An antibody Fv against a GNAT family N-acetyltransferase from Rhodobacterales

The target is a GNAT family N-acetyltransferase from Rhodobacterales, and the binder is an antibody Fv made of a heavy and a light variable domain. The structures and binding outcomes below were all computed, not measured.

Target sequence: MAEIVVTDPTSLDAGKIGAILSEHVDMTEWHPRVHSRAEEIHFASRMIALGWVRVARLDGAVIGFLACDRHDIVALYIHSGAQRQGVGKTLMLDAKQSKAHLTAWSYAQNIQAQNFYQSEGFTEDHRTDGCQNDLKLPDIKYTWNHNT
Starting design: VH: DVQLQESGPSLVKPSQTLSLTCSVTGDSISSIDFSWIRKFPGNRLEYMGYVRIFNRKLYNPSLKSRISITRDTSKNQYYLDLNSVTTEDTATYYCANLLEGYWGQGTLVTVSA VL: DIVLTQSPATLSVTPGNSVSLSCRASQSIEKSLHWYQQKSHESPRLLIKAASTLESGIPSRFSGSGSGTDFTLSINSVETEDFGMYFCQQYEDLLTTFGGGTKLEIK

Predicted structure:
Amino acid sequence: MAEIVVTDPTSLDAGKIGAILSEHVDMTEWHPRVHSRAEEIHFASRMIALGWVRVARLDGAVIGFLACDRHDIVALYIHSGAQRQGVGKTLMLDAKQSKAHLTAWSYAQNIQAQNFYQSEGFTEDHRTDGCQNDLKLPDIKYTWNHNT
Amino acid sequence: DVQLQESGPSLVKPSQTLSLTCSVTGDSISSIDFSWIRKFPGNRLEYMGYVRIFNRKLYNPSLKSRISITRDTSKNQYYLDLNSVTTEDTATYYCANLLEGYWGQGTLVTVSA
Amino acid sequence: DIVLTQSPATLSVTPGNSVSLSCRASQSIEKSLHWYQQKSHESPRLLIKAASTLESGIPSRFSGSGSGTDFTLSINSVETEDFGMYFCQQYEDLLTTFGGGTKLEIK
């Protein structure tokens, strides 16, 4: 059976990571597109350079990524063709190594992300009306603690 | 070369809103992490907050209900709004990309009747 | 909040002498500490990143050491252009904080 491997990215992975992000935005009806596809590739490149990114690979192909700054999960996205294969859990297990706690944010409209974080042992910390984010959409802060 | 330049009023009256603009050149795509910092008389620095990729923001709890940091990517500009100012908000205000080490020149804002 | 305490507040030195500046954190920040220099009417300038890594273009007379809670910036053979303010910054937490500063002045 093919095995999912989590690795550091190379600079050449920026296009694939950006494409995964762009696909998510395009397929999510409630998520307005506020950045171009080129900007999203630039974001991927910058996150790689900052050392935030880990990629999930299947047979060498990038099928998902997680970006984490210190304890804060900035992004977690899975290629649409790789859903239902445990990619998100594998990336999350990698992120949980050597961490005392993690935080993540999800828009309240993103039910899949909420279910995922709950299944991964995250608990809701609080909600906002979204006044402090650029989309002005309600969001939820989640926390995970290593000993729980 | 990335350059940051603060602009806005140098004098604001108490109870008004302080509004500043940071203009960025040499980076035509939105910065991943963009911050405002202020330096009080007496040389104390205070981190005010950031806006980062995916619309994530963090504000210093001491400023929580008074502060707003926003951006306009089409103009490559970032904004600080600080509501209900008092004389204690007199400071030099800096915009910065702390992850990459770029600071603006700073702009002194005096809050005085 | 992680509090950074810098000492001394003011340090008077004759050019040519060496000095050390202290920064103490209220909790462990491992090596997540930067040192900045700020001269009058200028922006802060990054000197040392990650407690001990000299930033490109900074003279080798600057060095940093420490981890956990105790950190030191050393300047060997102070030059006249070194006078000004020095700040430490922690970035272990997303809410970054700065030390109160040390003023380095000519004796």

Binder residues carry the prefix H: or L:, and residues without a prefix belong to the target. Numbering runs sequentially along each chain as shown, not by an antibody scheme.

The starting design was modelled with its heavy chain doing most of the work. In CDR-H1, H:I32 sat among F43, R46, M47, L50 and W52, a largely greasy patch. CDR-H2 was rich in charge: H:R52 paired with D69 while lying close to the like-charged R70, H:R56 paired with D139 and rested on W105, and H:K57 paired with D134. H:F54 packed against M47 and V74, among others. In CDR-H3, H:L99 lay on L50 and W52, and H:E100 formed a salt bridge with R46. The light chain contributed less: a hydrogen bond from the backbone of L:Y91 to R70, and contact between L:L94 and H71 and D72.

The opening variant carried two CDR-L3 substitutions, L:Y91L and L:L94R. Together they were predicted to impair binding, by a plain margin, so the starting design was kept. L:Y91 had given R70 a backbone hydrogen bond, whereas L:L91 made only slight contact there. L:R94 still touched D72 but came near K141, and H:R56 lost its salt bridge with D139. Repulsion between the positive charges of L:R94 and K141 may have contributed.

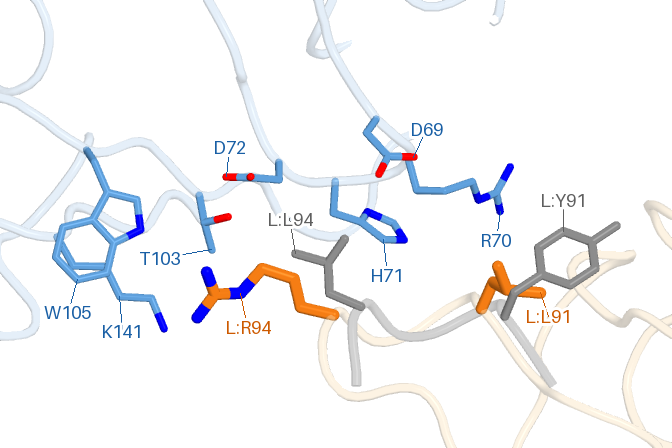
Close-up of L:Y91L and L:L94R near target residues R70, H71, D72 and K141, with the old side chains gray, the new ones orange and the target blue. These views use one predicted model apiece and draw its polar contacts as dashes; the text follows the consensus of the predictions, so the two can differ.

Next came H:R52F in CDR-H2 together with L:Y91T in CDR-L3. Predicted affinity decreased sharply relative to the starting design, which stayed in place. H:R52 had bridged to D69 and packed on W52; neither replacement residue could be placed with confidence, so their new contacts are unknown. Phenylalanine cannot form a salt bridge with D69, which is a likely part of the loss, though the pair was never separated.

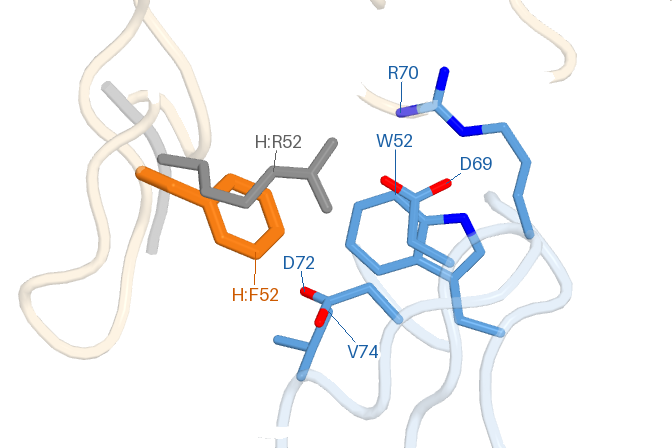
Close-up of H:R52F beside target residues W52, D69, R70, D72 and V74.

The variant H:D33Q changed one CDR-H1 residue. Its predicted effect was favorable for binding, a plain gain, and it became the best design so far. Neither the aspartate nor the glutamine held a steady contact with the target. Around them, H:R52 moved off D69 and R70 and onto V74, H:N55 gained a backbone-to-backbone hydrogen bond with D134, and L:L94 left H71. These contacts don't fully explain the gain; removing a negative charge from a binding surface that faces D69 and D72 may have helped.

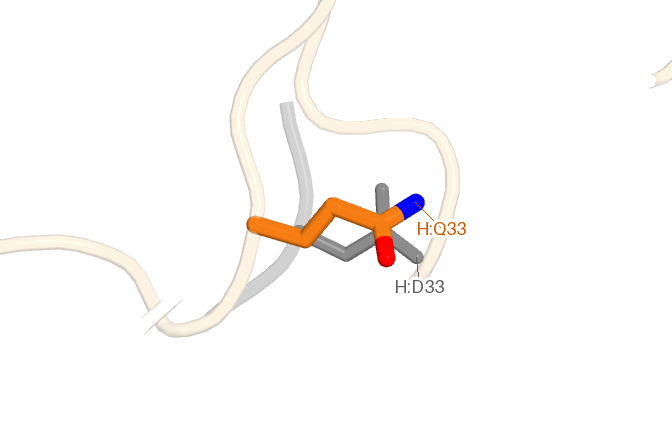
Close-up of H:D33Q, where no target residue lies close enough to be drawn.

Four substitutions followed on that background: H:R56I and H:Y59L in CDR-H2, H:L99N in CDR-H3 and L:L94I in CDR-L3. The sequence containing them was predicted to bind the target far more loosely, and H:D33Q remained the reference. H:R56 had packed on W105 and paired with D139; H:I56 packed only on V74. H:N99 kept L50 but lost W52, while positions H:59 and L:94 kept much the same contacts. H:K57 also lost its salt bridge with D134. An uncharged isoleucine cannot pair with D139, which probably hurt, but the four effects can't be divided.

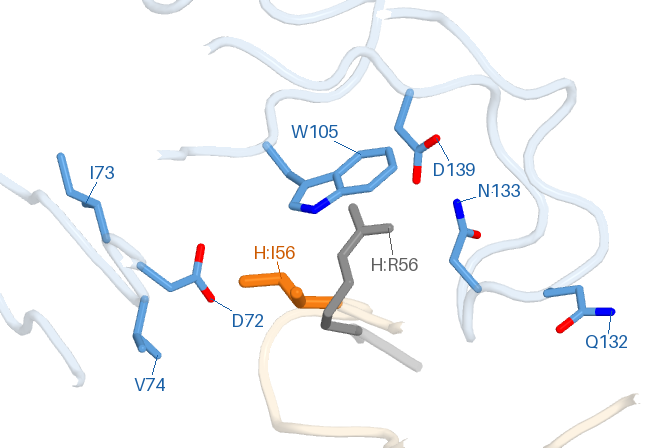
Close-up of H:R56I near target residues V74, W105, Q132 and D139.

H:S31F, in CDR-H1, was then tried by itself. It was predicted to impair binding, again by a plain margin, and was not carried forward. The serine had made only slight contact with F43. The phenylalanine packed on E39, H42, F43 and R46, with a backbone hydrogen bond to R46. The whole pose shifted: H:Y50 gained hydrogen bonds to D69 and R70, while H:I32 lost R46 and W52. The richer local contacts don't account for the poorer prediction.

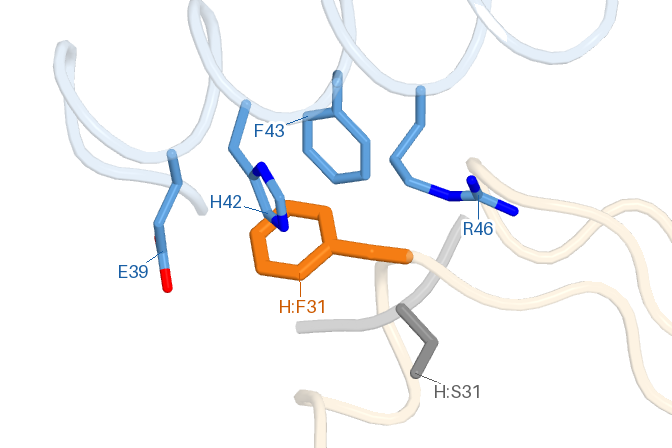
Close-up of H:S31F against target residues E39, H42, F43 and R46.

In CDR-L3, L:Y91N was tested alone. Predicted affinity was maintained, so the best design so far did not change. The hydrogen bond to R70 survived, and the asparagine also packed on R70. Because that bond comes from the binder's backbone, the side chain may matter little here.

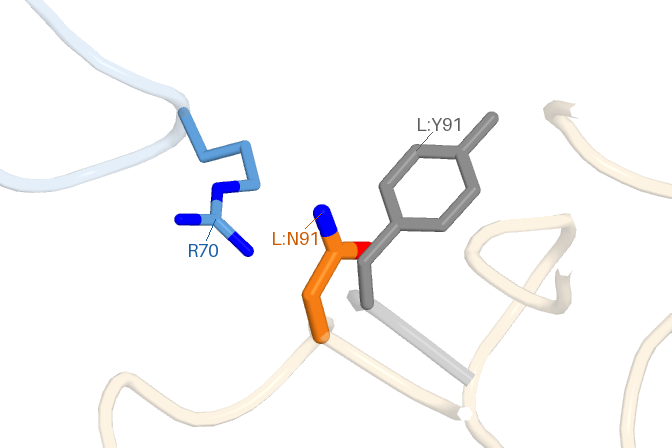
Close-up of L:Y91N beside target residue R70.

Another variant combined H:I53A and H:L58Q in CDR-H2 with H:L99I and H:E100A in CDR-H3. The predicted effect was strongly unfavorable for binding, and the substitutions were dropped. H:I53 had packed on F43 and M47, and alanine kept only a trace of that. H:I99 held W52 but not L50, H:Q58 made slight contact with Q132, and H:A100 lost the salt bridge with R46. Leaving R46 without its acidic partner is a reasonable suspect, though the variant can't isolate it.

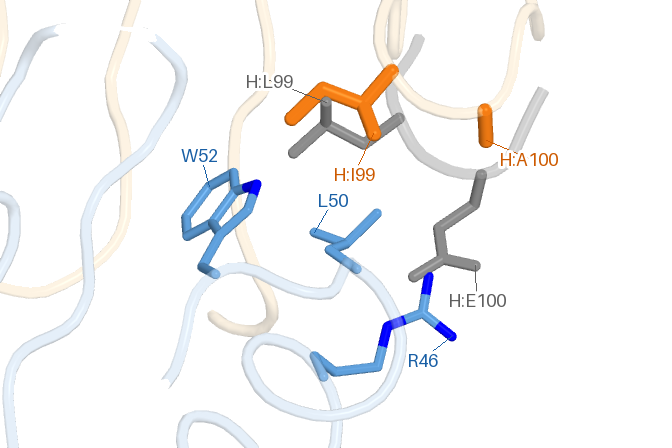
Close-up of H:L99I and H:E100A near target residues R46, L50 and W52.

H:R52Y and H:Y59F, both in CDR-H2, were tried next. The sequence containing them was predicted to bind far more loosely, and the best design so far stood. On this background H:R52 had paired with D72 and packed on V74. The tyrosine packed on W52, D69 and V74 and formed a hydrogen bond to D69, and H:F59 packed more firmly on Q132. Nearby, H:N55 exchanged a hydrogen bond to Y107 for one to H35. More contact did not mean a better prediction; losing the positive charge beside D72 may have mattered.

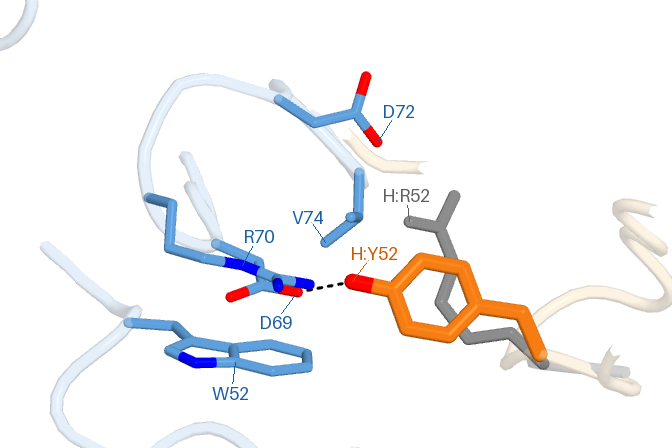
Close-up of H:R52Y beside target residues W52, D69, D72 and V74.

The following variant brought back H:S31F in CDR-H1 and added H:R52Q, H:K57I and H:L58F in CDR-H2. The combination was predicted to improve binding, by a plain margin, and all four substitutions were carried forward. H:F31 made the same contacts as when tested alone, with a similar shift in pose. H:Q52 formed hydrogen bonds to D69 and D72 and still packed on V74. H:I57 gave up the salt bridge with D134 but kept backbone hydrogen bonding to Q132, and H:F58 gained slight contacts. Since H:S31F alone had fared worse on the same background, the gain depended on its companions; glutamine's hydrogen bonds to two aspartates are one possible reason.

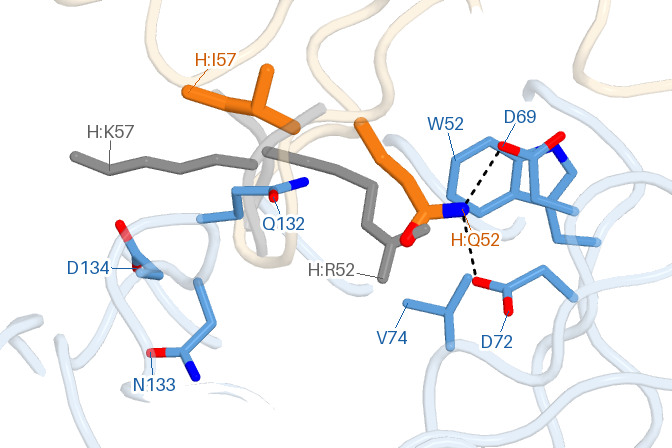
Close-up of H:R52Q and H:K57I near target residues D69, D72, V74, Q132 and D134.

On the new background came H:S30R and H:F31Y in CDR-H1, H:N55V in CDR-H2 and L:L94Y in CDR-L3. Predicted affinity was maintained, and none was adopted. H:R30 formed a salt bridge with E39, while H:Y31 kept H42, F43 and R46 but lost its packing on E39. H:V55 retained the backbone bond with D134 but not the contact with V74, and L:Y94 slipped from D72 to a slight touch on R70. Gains and losses may simply have offset one another.

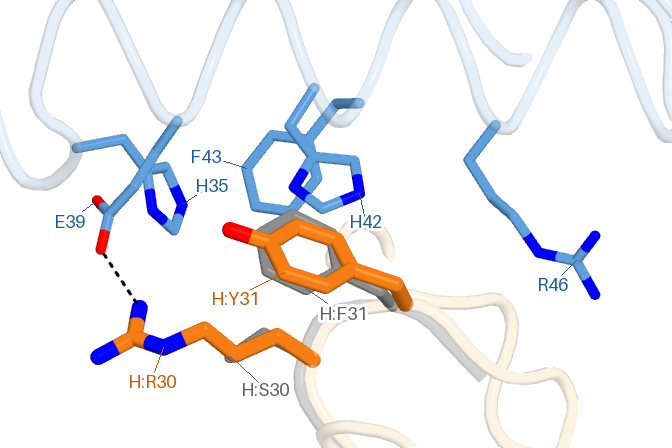
Close-up of H:S30R and H:F31Y near target residues E39, H42, F43 and R46.

H:Y50W, H:F54W and H:N55F in CDR-H2 were then combined with H:L99I in CDR-H3. The predicted effect was strongly unfavorable for binding, and the best design so far was kept. H:Y50 had formed hydrogen bonds to D69 and R70; the tryptophan only packed on R70. H:W54 and H:F55 both touched more of the target than their predecessors, while H:I99 loosened its hold on R70. Lost polar contact at H:50 may have outweighed the added aromatic surface, though no single substitution can be blamed.

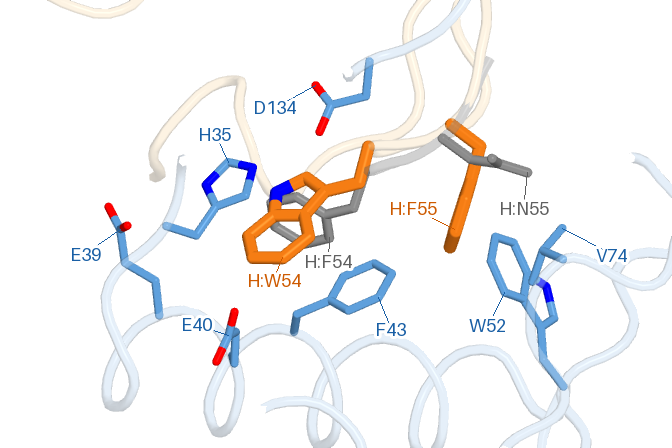
Close-up of H:F54W and H:N55F near target residues H35, E39, F43, V74 and D134.

H:Q52R put the original arginine back into CDR-H2. The sequence containing it was predicted to bind with unchanged tightness, and glutamine stayed. The arginine formed salt bridges with D69 and D72 and packed on W52 and V74, but H:Y50 lost its hydrogen bond to R70 and H:N55 its backbone bond with D134. Both side chains are long and polar enough to engage the aspartates, which may explain the tie.

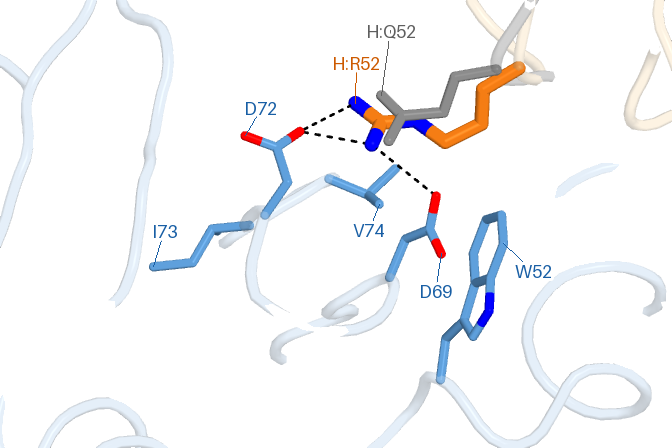
Close-up of H:Q52R beside target residues W52, D69, D72 and V74.

Two neighboring CDR-H2 substitutions, H:I53L and H:F54M, were tested together. They were predicted to improve binding, by a plain margin, and both were carried forward. H:L53 packed on W52 as the isoleucine had, and H:M54 kept the phenylalanine's contacts with H35 and F43. The one loss elsewhere was the packing of H:R56 on Q132. The contacts therefore don't explain the gain, and the two effects remain unseparated.

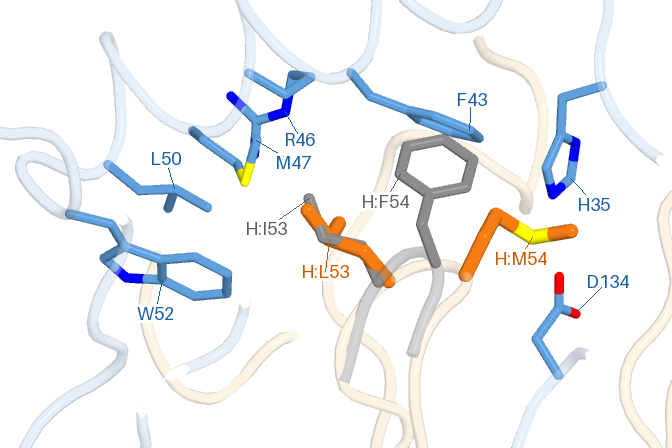
Close-up of H:I53L and H:F54M near target residues H35, F43 and W52.

H:Q33M in CDR-H1 was paired with H:R56N in CDR-H2. Predicted affinity decreased sharply relative to the best design so far, which was retained. H:M33 packed on L50 and W52 just as the glutamine had. H:N56, however, lost both W105 and the salt bridge with D139, leaving slight contact with Q132 and N133. The shorter, uncharged asparagine is the likelier cause, but the pair was not split.

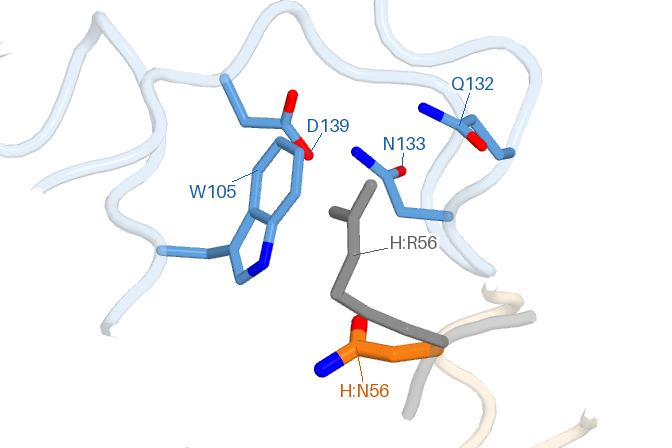
Close-up of H:R56N near target residues W105, Q132, N133 and D139.

H:S30I changed one CDR-H1 residue. The predicted effect was neutral for binding, and serine was kept. The isoleucine packed on F43, where the serine had made only slight contact, but H:M54 lost H35. That exchange may explain why the extra greasy contact brought no net benefit.

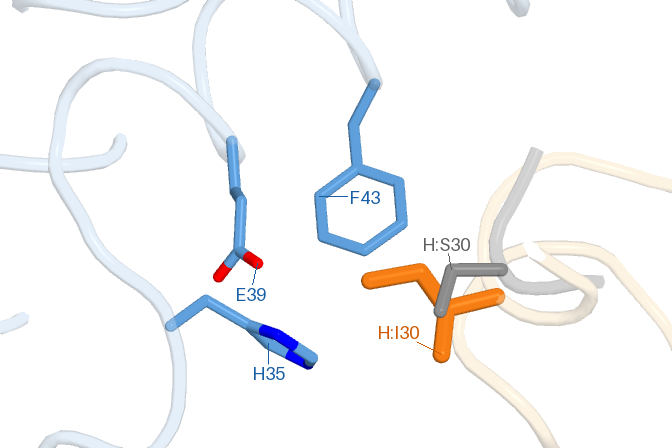
Close-up of H:S30I near target residues H35, E39 and F43.

The best design overall was therefore the one carrying H:S31F, H:D33Q, H:R52Q, H:I53L, H:F54M, H:K57I and H:L58F. It was predicted to bind far better than the starting design, with a confidently modelled interface and an unchanged light chain.

Best design: VH: DVQLQESGPSLVKPSQTLSLTCSVTGDSISFIQFSWIRKFPGNRLEYMGYVQLMNRIFYNPSLKSRISITRDTSKNQYYLDLNSVTTEDTATYYCANLLEGYWGQGTLVTVSA VL: DIVLTQSPATLSVTPGNSVSLSCRASQSIEKSLHWYQQKSHESPRLLIKAASTLESGIPSRFSGSGSGTDFTLSINSVETEDFGMYFCQQYEDLLTTFGGGTKLEIK

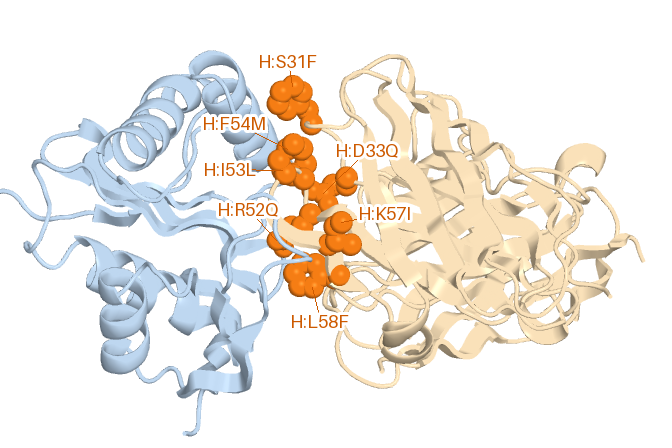
The whole complex of the best design, target pale blue and binder pale orange, with the side chains that differ from the start shown as orange spheres.

For this target, the predictions favor a binder led by CDR-H2. Position H:56 wants arginine, to pair with D139 and cover W105; both variants that replaced it fell sharply, though always with other changes. Position H:52 wants a long polar side chain facing D69 and D72: glutamine and arginine came out level, while phenylalanine and tyrosine appeared only in variants predicted to do far worse. Tyrosine at H:50 is worth keeping for its hydrogen bonds to D69 and R70. Leucine at H:53 and methionine at H:54 were favored as a pair, while alanine at H:53 and tryptophan at H:54 appeared only in poor combinations. At H:57 the backbone contact with Q132 persisted without the lysine, so a charge there may be dispensable.

In CDR-H1, glutamine was preferred to aspartate at H:33. Phenylalanine at H:31 covers the helix surface from E39 to R46, but its value depended on the substitutions around it. Position H:30 tolerated serine and isoleucine, and arginine within a neutral combination. In CDR-H3, keeping H:L99 and H:E100 is the cautious choice, the latter for its salt bridge with R46. On the light chain, the backbone bond from L:91 to R70 seems to matter more than the particular side chain, since asparagine did as well as tyrosine. Extra positive charge at L:94, close to K141, is probably best avoided. Above all, added contact or aromatic bulk was not a reliable sign of a better prediction.